User: The target is a hemerythrin domain-containing protein from Sporosarcina.

Target sequence: MKSTYDDELPAIDVLKNEHNFLSKLMGSWHTAVLGFRSNRYSPAEGREVWQSLRRQIMEFIGPFRNHTEKEEEFLYPLLVKNAETERDLFAIKKVKEEHARILAGIEFLLQYSYEDINNMTLVELKAIAKDAGKLFDLMTAHFNKEETLLFPKVLNTLRSPEQQQLFNDVYTSII

Starting minibinder sequence: MKEETKKAIKKKIKELRKIDDELFEESQKINEKIVDNPELWDERDKILSKRFKIFFVEILELFKILYQ

Predicted starting complex, target first:
Amino acid sequence: MKSTYDDELPAIDVLKNEHNFLSKLMGSWHTAVLGFRSNRYSPAEGREVWQSLRRQIMEFIGPFRNHTEKEEEFLYPLLVKNAETERDLFAIKKVKEEHARILAGIEFLLQYSYEDINNMTLVELKAIAKDAGKLFDLMTAHFNKEETLLFPKVLNTLRSPEQQQLFNDVYTSII
Amino acid sequence: MKEETKKAIKKKIKELRKIDDELFEESQKINEKIVDNPELWDERDKILSKRFKIFFVEILELFKILYQ
């Protein structure tokens, strides 16, 4: 029986709301990645698509960083404190490590300037797009792990005062 | 909080999410054209601002009221 479906847990509603926003932002960047993978672009088109993709990746990093900082500062410590098994602790550790990998991947993709991109061959652009695709897959799996493995633990392991405290902590403005 | 008020708030949240679905679809159509029509970046940015307001102002205020 799903007692919280119509009354989602307050903190989890906030965090899932952020996942929804971030996932939609990623959707447009994934379309560009697929275009490179399928050899859809001429060299000139590829450079323009990458400049558009770069701007879209830049739009993503701030909201993502704020979201992950809230999870690491407020959510994960409470899950660790109340963890029932070593498997739970391992899942939390793995998901937290993914934050660093994703952020490093984003920074790696953004290292290329506008001028760098305009001097790249299609082969070079495809190689970068392949890396962007791997990052997209990592982020998609990351959100799925949080929603299926970690978020349910808030209801199942945190005490009511801890759930209320978590809501107050994560409610704050993203920016 | 009265149950009627809680139900009305949840209904408003669902309405806001539906509006965002429409905005998202509009933005995807723009993204398909944007490489060939760079003037459309302004329109896309306006949509993103509207979506940001929905998610991070309007829905969050309703969560605050709903869950205090």
């Amino acid at each position: 029986m799903k007692s919280t479906y119509d009354d989602e847990l307050p903190a989890i509603d906030v965090l899932k709301n952020e996942h929804n926003f971030l996932s939609k932002l990623m959707g447009s960047w994934h379309t560009a990645v697929l275009g490179f993978r399928s050899n859809r672009y001429s060299p000139a088109e590829g450079r323009e698509v990458w400049q558009s993709l770069r701007r879209q990746i830049m739009e993503f990093i701030g909201p993502f960083r704020n979201h992950t900082e809230k999870e690491e500062e407020f959510l994960y410590p409470l899950l660790v404190k109340n963890a029932e098994t070593e498997r739970d602790l391992f899942a939390i550790k793995k998901v937290k490590e993914e934050h660093a990998r994703i952020l490093a991947g984003i920074e790696f993709l953004l290292q290329y300037s506008y001028e760098d991109i305009n001097n790249m061959t299609l082969v070079e652009l495809k190689a970068i797009a392949k890396d962007a695709g791997k990052l997209f897959d990592l982020m998609t799996a990351h959100f799925n792990k949080e929603e299926t493995l970690l978020f349910p633990k808030v209801l199942n392991t945190l005490r009511s005062p801890e759930q209320q405290q978590l809501f107050n902590d994560v409610y704050t403005s993203i920016i | 909080m009265k149950e009627e008020t809680k139900k009305a708030i949840k209904k408003k949240i669902k309405e806001l999410r539906k509006i965002d679905d429409e905005l998202f679809e509009e933005s995807q159509k723009i993204n398909e054209k944007i490489v060939d029509n760079p003037e459309l970046w302004d329109e896309r940015d306006k949509i993103l601002s509207k979506r940001f307001k929905i998610f991070f102002v309007e829905i969050l205020e309703l969560f605050k009221i709903l869950y205090q």

Advisor: All structures and outcomes discussed here are a structural model's predictions, plausible but untested by experiment.

User: The first trial is R44K, in the binder's second helix. What happens?

Advisor: Predicted binding is weaker. Lysine keeps the positive charge, but neither version settles reliably on the target, so contacts cannot explain the difference. The starting design remains the running best.

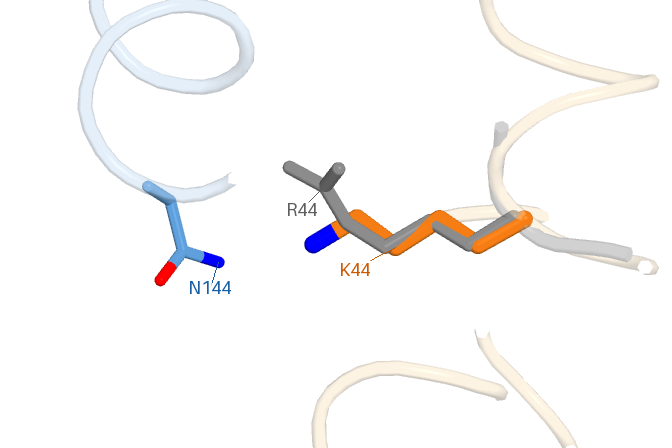
R44K near target N144, with the old binder overlaid on the new pose; close-ups show old side chains in gray, new ones in orange and target residues in blue. Throughout, dashed lines are the polar contacts of just the one model drawn; the text follows the consensus of the predictions, so the two can differ.

User: What about K6A+D20Y in the first helix, together with L60M in the second?

Advisor: This is a poorer predicted binder than the start. Two charges go and a leucine becomes a more flexible methionine, but placement remains uncertain, leaving the cause open.

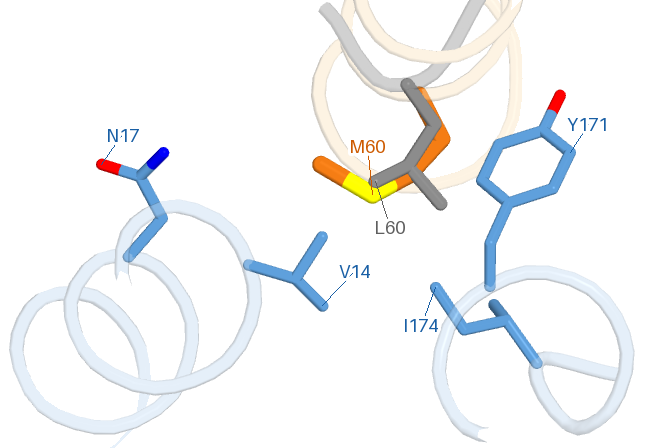
L60M with target V14, N17, Y171 and I174.

User: And K64Y, near the end of the second helix?

Advisor: Predicted binding is stronger, and this becomes the running best. The binder now takes a well-defined position, with its Y64 against target Y171. A broad aromatic ring probably suits that tyrosine better than a flexible, charged lysine does.

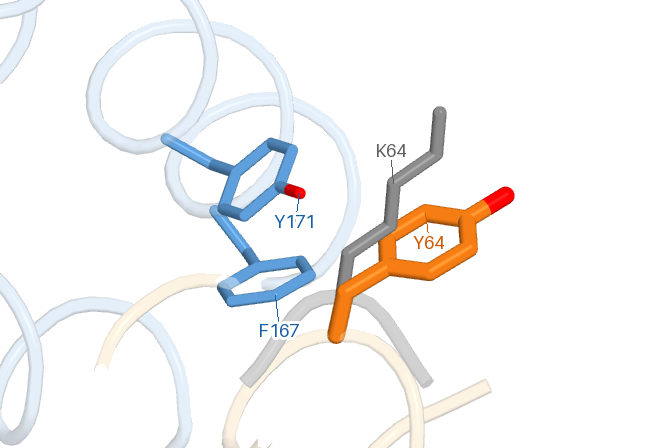
K64Y with target F167 and Y171.

User: What does F52L+Y64K do in the same helix?

Advisor: It makes a much poorer predicted binder. Binder F52 rests against target F21 and I175, and Y64 against Y171; with both rings gone, the placement becomes uncertain. Undoing the previous gain probably matters, though F52L may contribute.

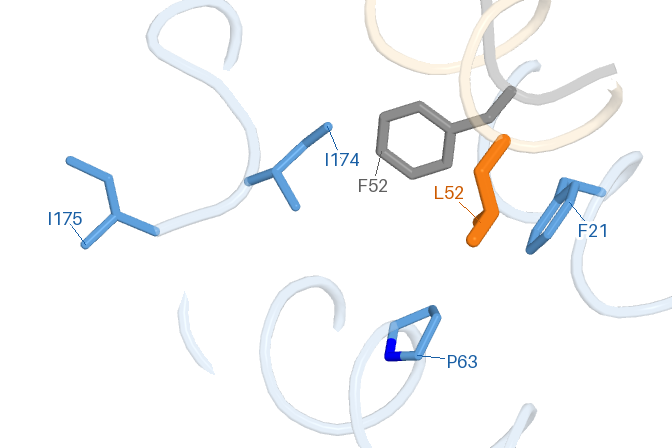
F52L with target F21, P63, I174 and I175.

User: How does F55E+Y67F fare, also in the second helix?

Advisor: Predicted binding is much weaker, with no dependable arrangement. In the running best, F55 lies against target N17, N20 and F21, while Y67 contacts target P10, D13 and F167 and hydrogen-bonds to D13. Glutamate replaces a ring with a charge, and phenylalanine lacks tyrosine's hydroxyl. Either could be costly.

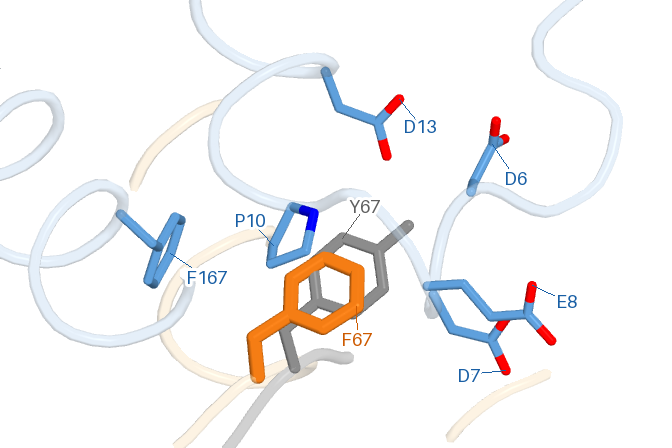
Y67F with target D6, D7, E8, P10, D13 and F167.

User: Next is L48V+I59V+F63K, along that helix.

Advisor: The result is a far poorer predicted binder that no longer docks reliably. Binder L48 only grazes target L25 and E59, and binder I59 grazes N17. F63 sits more fully against target D13, V14 and N17, making its loss the likeliest cause, though this trial cannot separate the three.

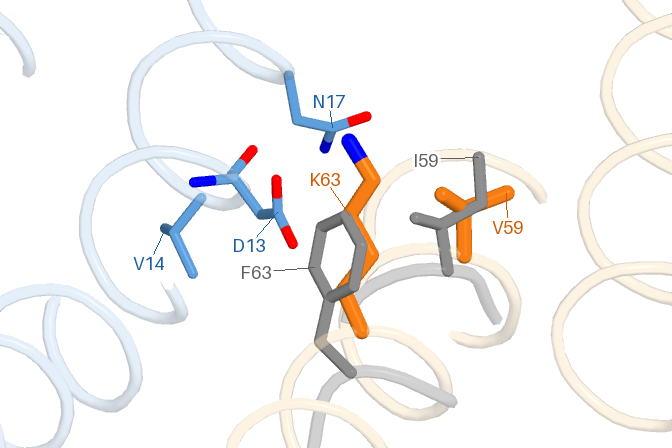
F63K+I59V overlaid on the earlier pose, with target D13, V14 and N17.

User: What about F52I alone?

Advisor: Predicted binding is weaker, and the binder's position becomes unclear. Isoleucine is still hydrophobic, but it is smaller and branches near the backbone. It may not cover target F21 and I175 as the ring does.

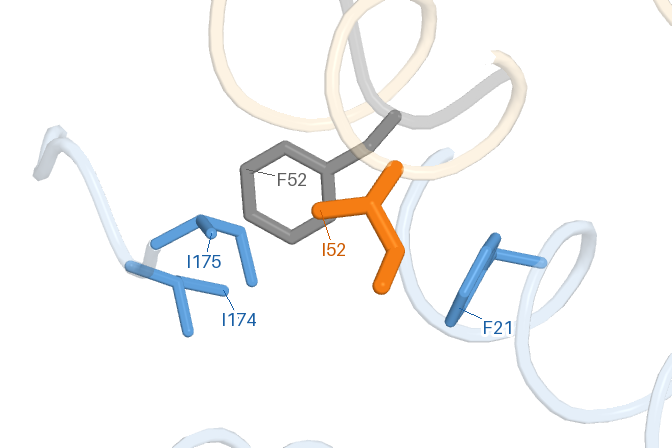
F52I with target F21, I174 and I175.

User: And K10Y+Q28H+F63Y, spanning both helices?

Advisor: Predicted binding is far weaker, without a settled placement. Binder K10 gives up a salt bridge to target D7, histidine replaces the glutamine touching target S28, and position 63 gains a hydroxyl near target D13, V14 and N17. Their individual effects are unresolved.

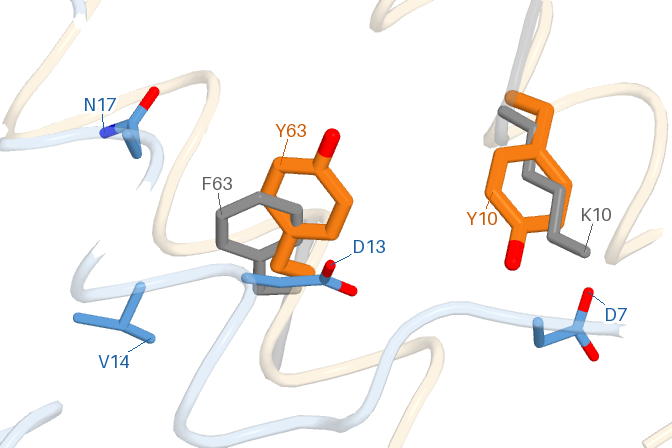
F63Y+K10Y overlaid on the earlier pose, with target D7, D13, V14 and N17.

User: What comes of W41F+F52L+F55L in the second helix?

Advisor: This is a much poorer predicted binder, and its docking is uncertain. All three side chains shrink: W41 lies against target S52 and R55, while binder F52 and F55 both meet target F21. The combined loss of contact surface is a plausible explanation.

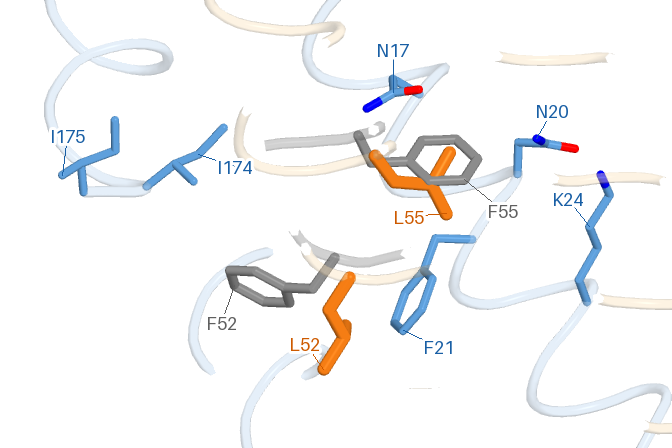
F55L+F52L with target N17, N20, F21, K24, I174 and I175.

User: How about F55Y+I59V+L60I, in the middle of that helix?

Advisor: It is a better predicted binder, and all three substitutions enter the running best. Y55 keeps the contacts with target N17, N20 and F21, including a backbone hydrogen bond to N17. V59 brushes N17 as isoleucine does. I60 retains target V14 and Y171 and also reaches I174. That extra hydrophobic contact may help, but no substitution can be credited alone.

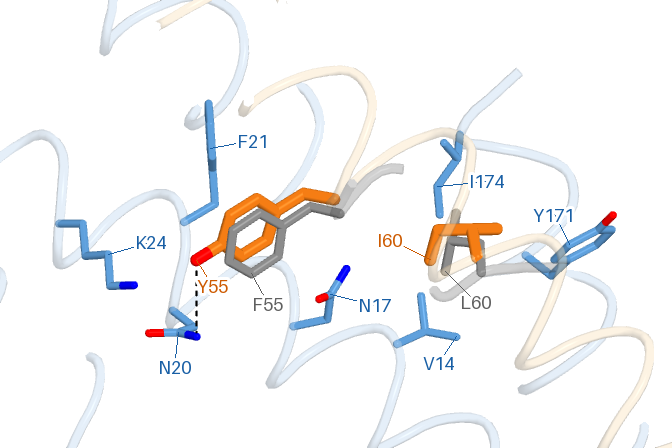
F55Y+L60I with target V14, N17, N20, F21, K24, Y171 and I174.

User: What happens with Q28L+R51L, one in each helix?

Advisor: Predicted binding is much weaker, and the placement turns unreliable. Binder Q28 hydrogen-bonds to target S28, which leucine's side chain cannot do. Binder R51 lies against target K24 despite their shared positive charge. Any relief from that repulsion seems outweighed by what the pair loses.

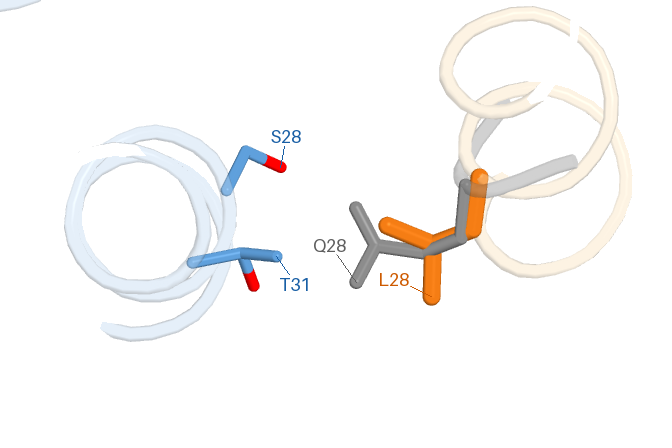
Q28L overlaid on the earlier pose, with target S28 and T31.

User: And E25D+N31E in the first helix?

Advisor: Predicted binding is much stronger, and both substitutions join the running best. N31 only skims target S28 and Q56, whereas the longer E31 hydrogen-bonds to S28. Position 25 has no consistent target contact either way, and binder R44 loses its contact with target Q56. The new hydrogen bond is a plausible cause, although E25D could act indirectly.

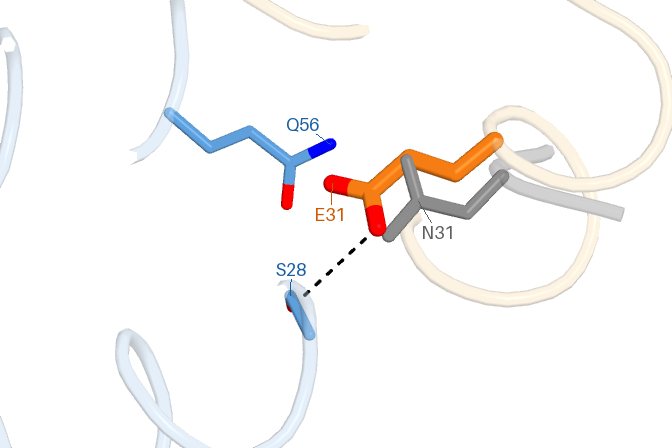
N31E with target S28 and Q56.

User: What does Y55F+F63H do in the second helix?

Advisor: It gives a far poorer predicted binder with no clear position. Y55F restores a residue that earlier makes the same contacts with target N17, N20 and F21. Suspicion therefore falls more on F63H, which puts a smaller, polar ring beside target V14, though it is not isolated here.

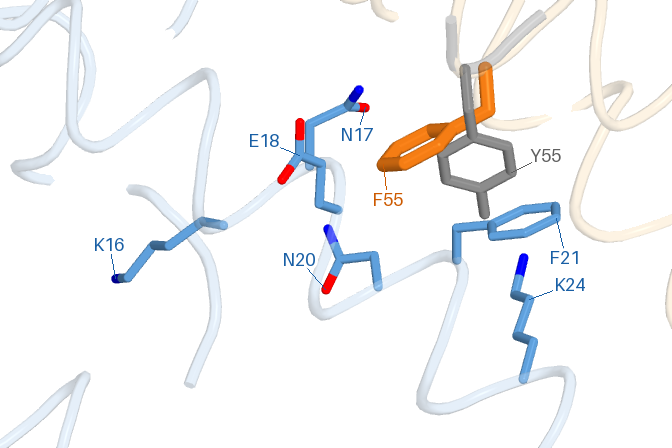
Y55F overlaid on the earlier pose, with target K16, N17, E18, N20, F21 and K24.

User: And F63K by itself?

Advisor: Predicted binding is far weaker, and this substitution alone unsettles the complex. Lysine might seem a good partner for target D13, but the site apparently favors phenylalanine's flat, nonpolar surface across D13, V14 and N17. That fits the losses in the combinations carrying lysine, tyrosine or histidine here.

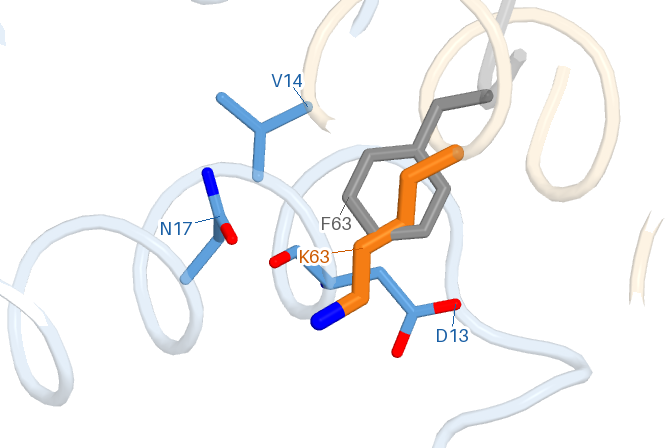
F63K overlaid on the earlier pose, with target D13, V14 and N17.

User: What about Q28K+I60N+Y64R, across both helices?

Advisor: This is a much poorer predicted binder, although it still has a defined position. Binder K28 hydrogen-bonds to target T31 instead of S28. N60 keeps target Y171 but loses V14, and R64 still touches Y171. Elsewhere, binder Y55 gains a hydrogen bond to target K24, while Y67 loses target F167. Polar side chains probably suit this hydrophobic patch poorly, but the change at 28 may also matter.

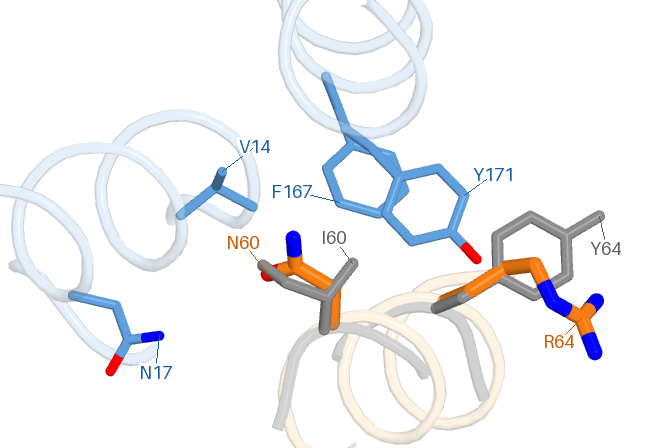
I60N+Y64R with target V14, N17, F167 and Y171.

User: Which design is best overall?

Advisor: The one carrying E25D+N31E+F55Y+I59V+L60I+K64Y. It is a far better predicted binder than the start, with a confidently modelled interface.

Final sequence: MKEETKKAIKKKIKELRKIDDELFDESQKIEEKIVDNPELWDERDKILSKRFKIYFVEVIELFYILYQ

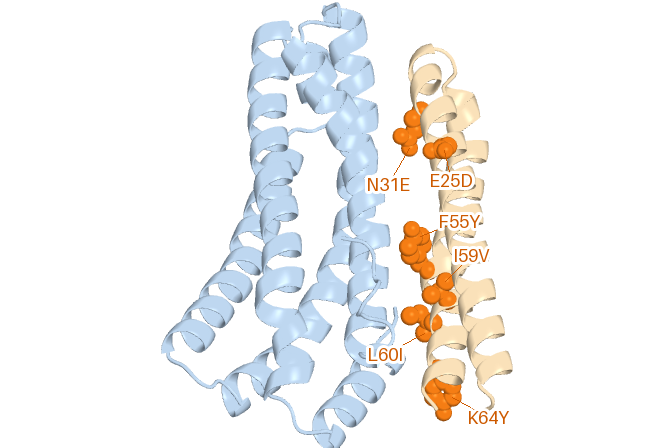
The final complex, with the target in pale blue, the binder in pale orange and side chains that differ from the start as orange spheres.

User: What does this target want from a binder?

Advisor: The predictions favor an aromatic, largely hydrophobic face on the binder's second helix. Single substitutions support F52 against target I175, F63 against D13, V14 and N17, and Y64 against Y171.

Other preferences rest on combined substitutions or modelled contacts. Binder position 55 takes tyrosine or phenylalanine beside target N17, N20 and F21, and position 60 takes isoleucine or leucine against V14 and Y171. Binder L48 and F56 also cover target F21, W41 meets target S52 and R55, and Y67 contacts target P10 and F167 while hydrogen-bonding to D13.

Polar partners complete the interface. Binder Q28 and E31 hydrogen-bond to target S28. Salt bridges join binder D20 and D21 to target K24, binder R44 to target E59, and binder D45 to target R55.

The predictions argue against shrinking the aromatic side chains, putting charged or strongly polar residues at binder positions 60, 63 and 64, or giving up the hydrogen bonds to target S28.